An antibody Fv against a bacterial nucleotidyltransferase domain-containing protein

The starting design is an antibody Fv set against a helical surface and the adjoining loops of a bacterial nucleotidyltransferase domain-containing protein. All structures and binding outcomes here are computed, not measured. Residues are numbered sequentially along each chain.

Target: MKAEDNPMNRCAGFREPLSLFRYTAEQREEILAALKGVLAAQPEVVFAYAYGSFLENRPFRDIDVGIYVTVEDERRAASLALDTATTLEAAVRCLFMREPRGVSGENCPCLRCPPVDVRVLNWAPVSFCYHVLRGRLLFSRDEDVRARWAERVISCYLDSRPLRHRALKEAMLSWT

Starting design: VH: EVKLEESGGGLVQPGGSMKLSCAASGFTVSDESVDWVRQSPEKGLEWVAEIRQILAYLAIHYAESVKGRFTVSRDDSKSSVYLQMNSLRAEDTGIYYCSGGYLEYWGQGTLVTVSA VL: QVVLTQSPGIMSASPGEKVTITCSASSSVDSIYWFQQKPGTSPKLWIYSTSNLASGVPARFRGSGSGTSYSLTISRMEAEDAATYYCQQYELGSLTFGGGTKLEIK

Predicted structure:
């Protein structure tokens, strides 16, 4: 229980210049593959997406991951997401920080390692889930669950958007 | 005590193939980093490939000079790492080392000669 | 890929002399590792993470630098220090060595 000892957390309270990261396309794909491998080894995670500006060929501030979990208690799911973020940050650190066997780098922060933000999708707002869907699927261990979730998200999101858009369009047409 | 032993080197014609082995004891190949590094009088030390475990993810990378021609693999049951070398060129001639623990431990090397 | 350029390629030093070997990177790196190699033997890790001496390395050795410029210094040359020294760096997916510096005793 030492979240304050995480090197990335120790930097969180300081006023910093904008911490921007940039990866080549090859580095981005390597990071995505590592995220997939680590997440797929966690049995409570049913599927996961990467999303946000990390996926784009431009500077970014963090790596965003959405997870859908088997855990039914929202508080326990949030705790799992925090632990998962710590694990994913460790994997990214290992990719950049090769260290001799038996040497710990815990006191040497990885200034090239972005934060990893993990959000639980099970109870997230529909508009957020729709945004996540447009990202990259990292892995899925149960495609029936993922497909049903995706269908519900799309249906709920698009039903609210077309209705609003159609109402505005009909109002404009009645004017003319 | 960590020990690494390379084997499989020898004379081969250009365009040929060869497979090197690295037998490890005193450290677990499935939990660690293993690198192949070669050395020649003309180029000195030249990194060839890495295979290393990062949690559940297996990271494998190659030097540009060997990409597409060389393949590294691991057999945990034999505590061994392999380097499959195809389409060999004269420039691939050298002593090939396997190295563990992020280049902390080194074998004695095996000589590969690519010559007509 | 990061290119490491070592200077000088070959040098001689008398016992007791201060020796400095440089390693210049084509782009900024996080740290540099140094290896010592004597004829007929495998390389040995000598300095890790820029400035930390590996086990058994004499205190007369020092590593320093940041960004693109790094060095290995011997405060007082000893005959046993005659060897070839290589610098090494790692970027994700790419590990490179410098061309080496052969250090000879006068």
């Amino acid at each position: 229980m030492k979240a304050e000892d995480n090197p990335m957390n120790r930097c969180a309270g300081f006023r910093e210049p904008l911490s921007l990261f940039r990866y080549t396309a090859e580095q981005r794909e390597e990071i995505l593959a590592a995220l997939k491998g680590v997440l797929a080894a966690q049995p409570e995670v049913v599927f996961a997406y990467a999303y946000g500006s990390f996926l784009e060929n431009r500077p970014f501030r963090d790596i965003d991951v959405g997870i859908y979990v088997t855990v039914e208690d929202e508080r326990r799911a949030a705790s799992l997401a925090l632990d998962t973020a710590t694990t994913l940050e460790a994997a990214v650190r290992c990719l950049f920080m090769r260290e001799p066997r038996g040497v710990s780098g815990e006191n040497c922060p990885c200034l090239r390692c972005p934060p990893v933000d993990v959000r639980v999708l099970n109870w997230a707002p529909v508009s957020f889930c729709y945004h996540v869907l447009r990202g990259r699927l990292l892995f899925s261990r149960d495609e029936d669950v993922r497909a049903r979730w995706a269908e519900r998200v799309i249906s709920c999101y698009l039903d609210s958007r077309p209705l609003r858009h159609r109402a505005l369009k009909e109002a404009m047409l009645s004017w003319t | 005590e960590v020990k690494l032993e390379e084997s499989g080197g020898g004379l081969v014609q250009p365009g040929g193939s060869m497979k090197l082995s690295c037998a490890a004891s005193g450290f677990t190949v499935s939990d660690e980093s293993v690198d192949w590094v070669r050395q020649s009088p003309e180029k000195g030390l030249e990194w060839v490939a890495e295979i290393r475990q990062i949690l559940a993810y297996l990271a494998i990378h190659y030097a540009e000079s060997v990409k597409g021609r060389f393949t590294v693999s691991r057999d945990d049951s034999k505590s061994s790492v392999y380097l499959q070398m195809n389409s060999l060129r004269a420039e691939d001639t050298g002593i090939y080392y396997c190295s563990g623990g992020y280049l902390e431990y080194w074998g004695q090397g095996t000589l590969v000669t690519v010559s007509a | 890929q990061v290119v490491l350029t070592q200077s000088p390629g070959i040098m001689s030093a008398s016992p007791g002399e201060k020796v400095t070997i440089t390693c210049s990177a084509s782009s900024s790196v996080d740290s540099i590792y140094w290896f010592q190699q004597k004829p007929g033997t495998s390389p040995k890790l000598w300095i890790y993470s820029t400035s930390n001496l590996a086990s058994g390395v004499p205190a007369r050795f020092r590593g320093s630098g940041s960004g693109t410029s790094y060095s290995l210094t011997i405060s007082r040359m000893e005959a046993e220090d005659a060897a070839t020294y290589y610098c090494q760096q790692y970027e994700l997916g790419s590990l490179t060595f410098g061309g080496g510096t052969k250090l000879e005793i006068k």

Heavy-chain CDR-H2 lies across the target's helices, while CDR-H3 and the light chain meet the target loop around Arg98. Heavy-chain Asp35 and Glu50 form salt bridges with that arginine, and heavy-chain Glu32 pairs with target Arg101. Each variant is compared with its parent, the best design so far.

The first variant combines heavy-chain Tyr57Phe with light-chain Tyr33Gln. Tyr57 hydrogen-bonds to target Glu30 and packs against Ala33 and Ala34; Tyr33 bonds to the backbone of target Arg98 and rests on Pro100. The predicted interface is much less stable. Phe57 keeps the packing and reaches target Gly37, but has no hydroxyl for Glu30. Gln33 makes no steady contact, and heavy-chain Leu55 leaves target Val38. The lost hydrogen bonds are a likely cost.

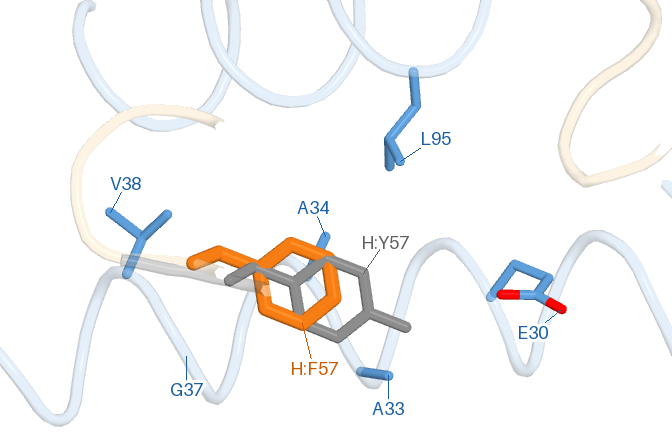
Heavy-chain Tyr57Phe near target Glu30, Ala33, Ala34 and Gly37, with the old side chain gray, the new one orange and target residues blue. Dashes in these pictures mark polar contacts in a single prediction; the text follows the consensus of the predictions, so the two can differ.

Heavy-chain Tyr102Val and light-chain Glu91Leu replace a CDR-H3 ring lying along target Arg98, Glu99 and Pro100 and a CDR-L3 acid paired with target Arg112. The modelled hold on the target is about the same, and the parent stays. Val102 still meets Arg98 and Glu99, while Leu91 only grazes Arg112. Neither the ring nor this salt bridge seems essential, perhaps because light-chain Asp30 also pairs with Arg112.

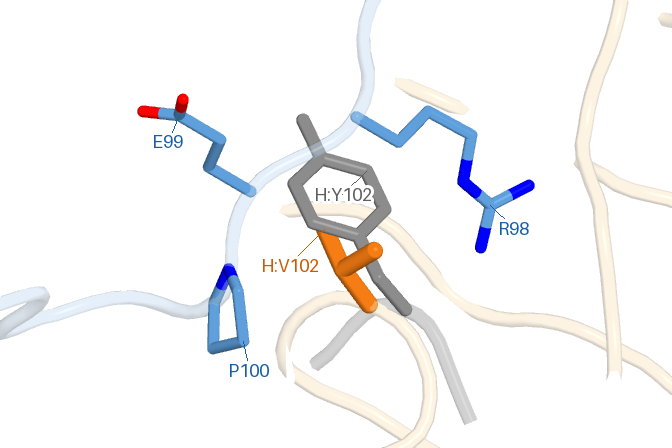
Heavy-chain Tyr102Val beside target Arg98, Glu99 and Pro100.

Heavy-chain Leu55Met/Gly101Asp alters a leucine that touches target Val38 and a glycine that skims target Pro100 and Arg101. Predicted affinity is far lower than the parent's. The complex has no reliable pose, so no new contacts explain the loss, and either mutation could be responsible.

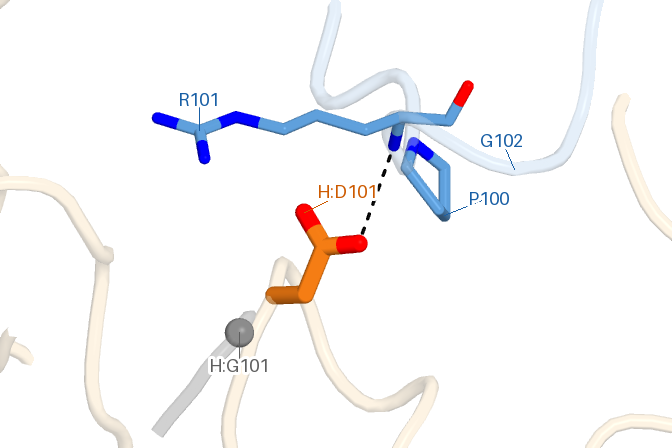
Heavy-chain Gly101Asp with target Pro100, Arg101 and Gly102.

In light-chain Tyr48Leu/Tyr90Asp, the framework tyrosine being replaced covers target Pro100 and Val103, and the CDR-L3 tyrosine lies against target Arg98. Computed affinity is greatly reduced, and the binder's position becomes uncertain. An aspartate might seem suited to an arginine, but Arg98 already has acidic partners and may gain more from a ring shielding its side chain.

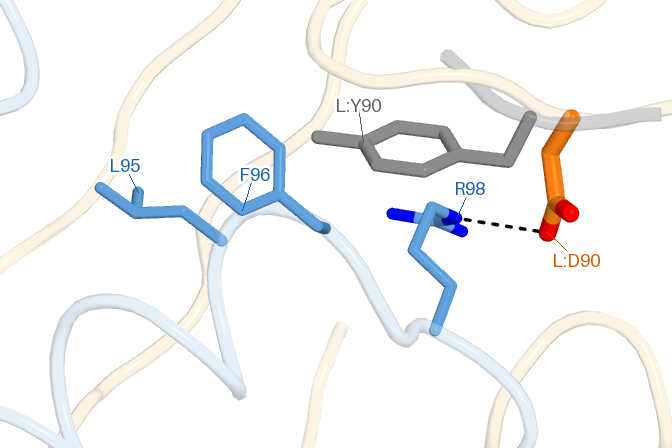
Light-chain Tyr90Asp with target Leu95, Phe96 and Arg98.

Heavy-chain Ala59Lys, at a CDR-H2 position with no steady contact, is paired with light-chain Tyr90Gln, at the ring beside target Arg98. The resulting interface is predicted to be far less stable. Lys59 forms a salt bridge with target Glu30, but heavy-chain His61 loses its hydrogen bond and packing there. Gln90 still touches Arg98, and contacts appear with target Pro100 and Gln27. The lysine may merely displace an existing partner, and both variants lacking Tyr90 fare poorly, though neither isolates it.

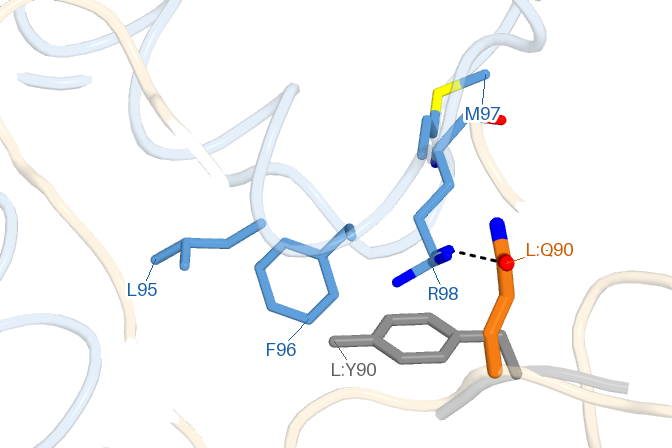
Light-chain Tyr90Gln with target Leu95, Phe96, Met97 and Arg98.

Heavy-chain Leu55Gln and light-chain Leu92Asn put amides in place of leucines, the first touching target Val38 and the second nestled among target Gln27, Glu30, Leu95 and Phe96. The binder's predicted hold is much weaker, and no dependable pose emerges. Polar groups are plausibly a poor match for these largely hydrophobic patches, since burying an amide sacrifices its bonds to water.

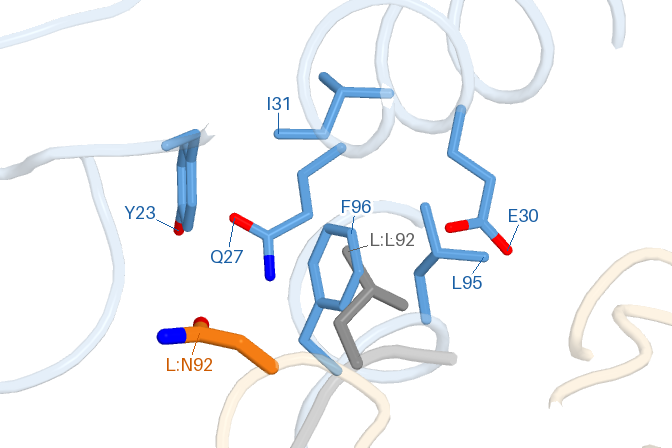
Light-chain Leu92Asn among target Gln27, Glu30, Ile31, Leu95 and Phe96.

Heavy-chain Arg52Ala/Ile54Val shortens side chains in CDR-H2. Arg52 hydrogen-bonds to the backbone of target Cys94 and Leu95 and lies against the like-charged Arg98; Ile54 packs on target Ala91, Cys94 and Leu95. Affinity is expected to be lower than the parent's. Val54 keeps its neighbours, but Ala52 falls out of contact. Target Arg98 gains a hydrogen bond from light-chain Tyr90 and loses its salt bridge to heavy-chain Asp35. Arg52's backbone bonds may therefore be worth more than the repulsion it brings.

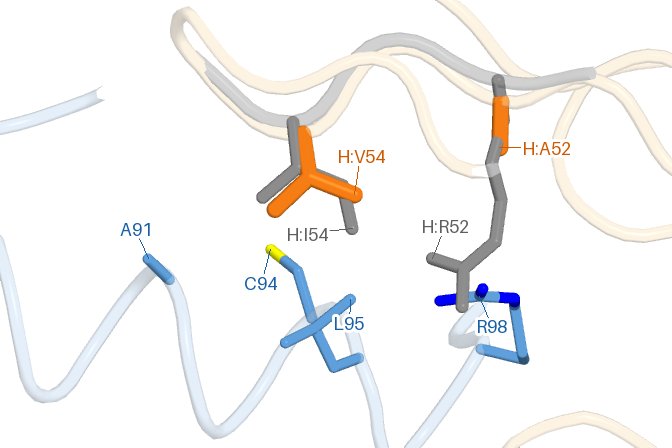
Heavy-chain Arg52Ala/Ile54Val with target Ala91, Cys94, Leu95 and Arg98.

Heavy-chain Tyr105Trp and light-chain Leu95Thr change a tyrosine resting on target Arg101 and a leucine just brushing target Arg98. Predicted affinity is essentially unchanged, and the parent is kept. Trp105 has no steady contact and Thr95 remains marginal. New hydrogen bonds, from heavy-chain Ser33 to target Arg98 and from light-chain Tyr90 to the backbone of target Leu95, may offset the lost packing.

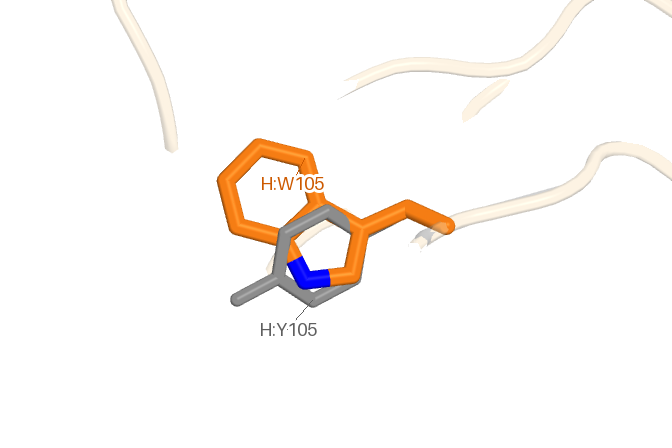
Heavy-chain Tyr105Trp, with the old binder laid onto the new pose and no target residue near enough to draw.

Heavy-chain Ala59Asn and light-chain Leu95Trp enlarge an alanine with no steady contact and the same leucine at the edge of target Arg98. The modelled interface is much less stable. With no trustworthy pose the cause is unclear, though tryptophan could crowd a site that accommodates leucine or threonine.

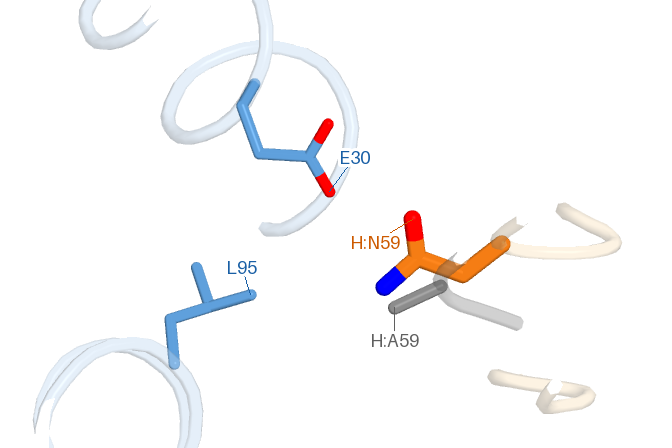
Heavy-chain Ala59Asn near target Glu30 and Leu95, with the variant laid onto the parent's pose.

Heavy-chain Tyr57Arg/Leu103Met exchanges the tyrosine that engages target Glu30, Ala33 and Ala34, along with a leucine in faint contact with target Arg98. The computed hold is far weaker, and the binder cannot be placed with confidence. Arginine could in principle pair with Glu30, but this site may need ring and hydroxyl together, which would also fit the phenylalanine variant.

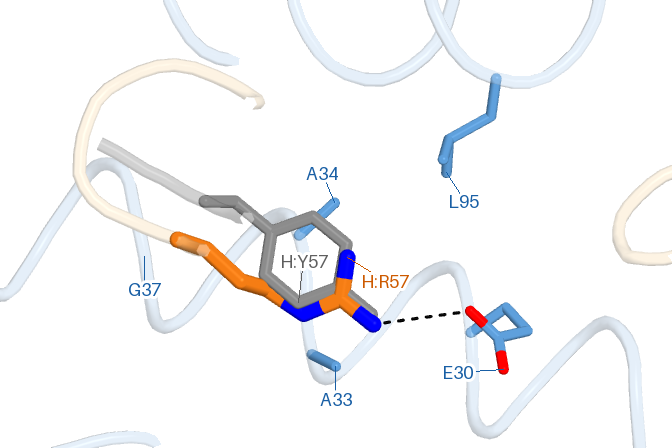
Heavy-chain Tyr57Arg with target Glu30, Ala33, Ala34 and Gly37.

Heavy-chain Leu55Phe/Glu104Leu changes the leucine on target Val38 and a CDR-H3 glutamate bonded to the backbone of target Arg101. Predicted affinity is higher, and this variant becomes the parent. Phe55 packs against target Thr87, Ala90 and Ala91, while Leu104 makes no steady contact. A rigid ring probably covers these small helical side chains better than leucine, methionine or glutamine can, although removing the glutamate may also contribute.

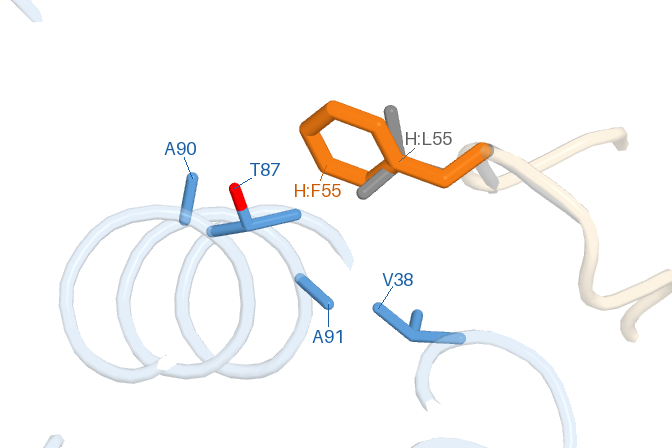
Heavy-chain Leu55Phe with target Val38, Thr87, Ala90 and Ala91.

On this parent, light-chain Ser31Trp/Tyr48Arg replaces a CDR-L1 serine without steady contacts and the tyrosine over target Pro100 and Val103. Modelled affinity improves, and both mutations are carried forward. Trp31 packs against target Met97, Cys108 and Pro109, and light-chain Asp30 now touches target Leu111. Arg48 preserves the tyrosine's packing, so position 48 apparently needs no ring. The hydrophobic loop surface newly covered by tryptophan is a likely source of the gain.

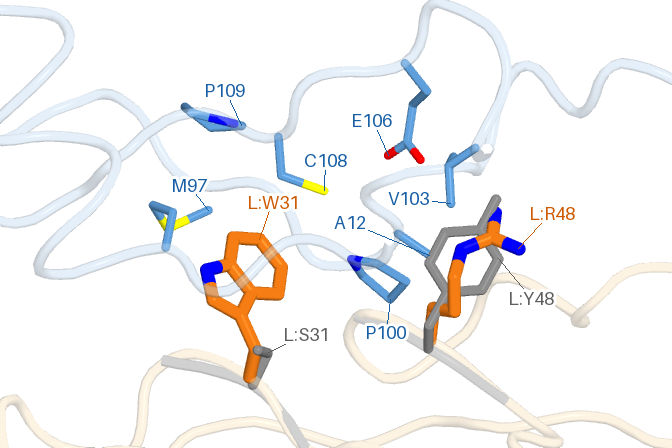
Light-chain Ser31Trp/Tyr48Arg with target Met97, Pro100, Val103, Cys108 and Pro109, with the old binder laid onto the new pose.

Heavy-chain Gly101Asn/Tyr102Ile returns to the glycine skimming target Pro100 and Arg101 and the tyrosine along target Arg98, Glu99 and Pro100. The predicted interface is more stable, making this the new parent. Asn101 packs on Pro100 and hydrogen-bonds to the Arg101 backbone, and Ile102 keeps the Pro100 contact that valine lost. Light-chain Asp30 and Arg48 gain hydrogen bonds to target Arg15 and Ser104, respectively, while heavy-chain Arg52 loses its bond to target Leu95. A neutral amide may suit this backbone better than aspartate, whose side chain cannot donate a hydrogen bond.

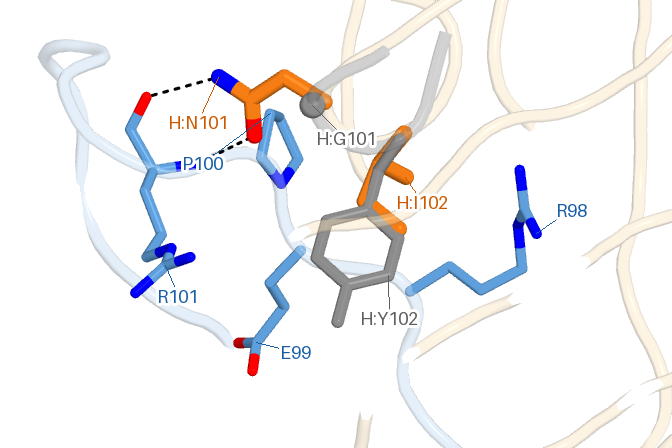
Heavy-chain Gly101Asn/Tyr102Ile along target Arg98, Glu99, Pro100 and Arg101.

Heavy-chain Asp35Glu/Ala56Pro lengthens an acid paired with target Arg98 and replaces an alanine lightly touching target Gly37 and Ala41. The expected hold is much weaker, with no reliable pose, so the parent stands. The longer acid could misalign the salt bridge, or proline could distort CDR-H2.

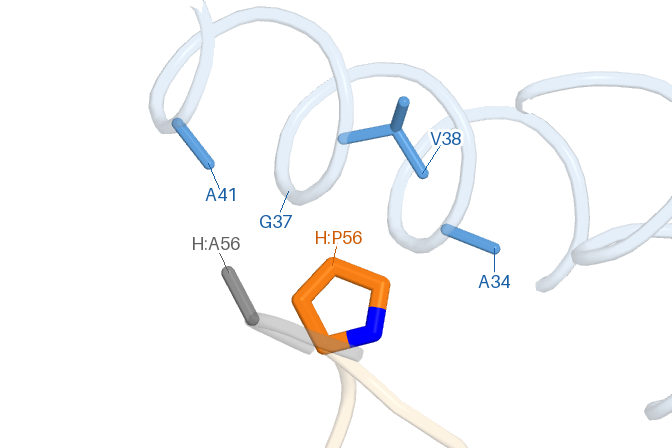
Heavy-chain Ala56Pro near target Ala34, Gly37, Val38 and Ala41.

The best design overall carries heavy-chain Leu55Phe/Gly101Asn/Tyr102Ile/Glu104Leu and light-chain Ser31Trp/Tyr48Arg. It is predicted to bind far better than the starting design, with a confidently modelled interface. In that model, light-chain Trp31 also reaches target Cys11, Arg15 and Leu111, and CDR-L2 hydrogen-bonds to the backbone of target Arg10, Ala12 and Glu106.

Final design: VH: EVKLEESGGGLVQPGGSMKLSCAASGFTVSDESVDWVRQSPEKGLEWVAEIRQIFAYLAIHYAESVKGRFTVSRDDSKSSVYLQMNSLRAEDTGIYYCSGNILLYWGQGTLVTVSA VL: QVVLTQSPGIMSASPGEKVTITCSASSSVDWIYWFQQKPGTSPKLWIRSTSNLASGVPARFRGSGSGTSYSLTISRMEAEDAATYYCQQYELGSLTFGGGTKLEIK

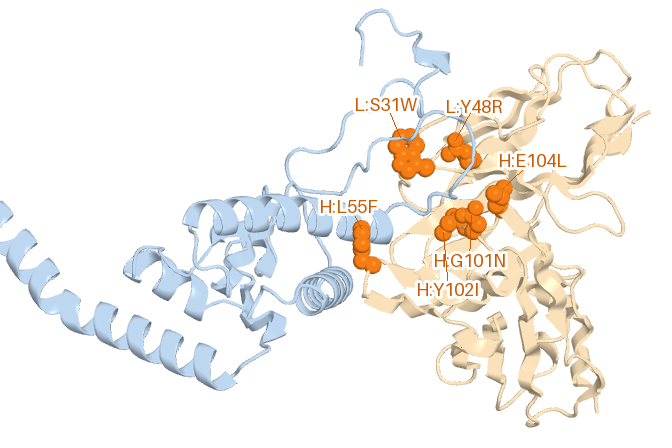
The whole final complex, with the target pale blue, the binder pale orange and side chains that differ from the start as orange spheres.

Because every variant pairs mutations, preferences at single positions remain inferences. Around target Arg98, the predictions favor keeping the heavy-chain acids Asp35 and Glu50 and the ring of light-chain Tyr90, with light-chain Tyr33 and heavy-chain Arg52 bonding to the nearby target backbone. On the helices, they favor heavy-chain Tyr57 and His61 as hydrogen-bond partners for target Glu30, an aromatic ring at heavy-chain 55, and aliphatic side chains at heavy-chain 54 and light-chain 92. On the loops, they favor a large aromatic at light-chain 31, a long side chain at light-chain 48, a neutral amide at heavy-chain 101 and a hydrophobic neighbour at 102. They weigh against polar replacements on the hydrophobic patches, enlarging heavy-chain Ala59 or light-chain Leu95, proline at heavy-chain 56, and giving up an established tyrosine at the target's Glu30, or light-chain Tyr90 at its Arg98, for a complementary charge.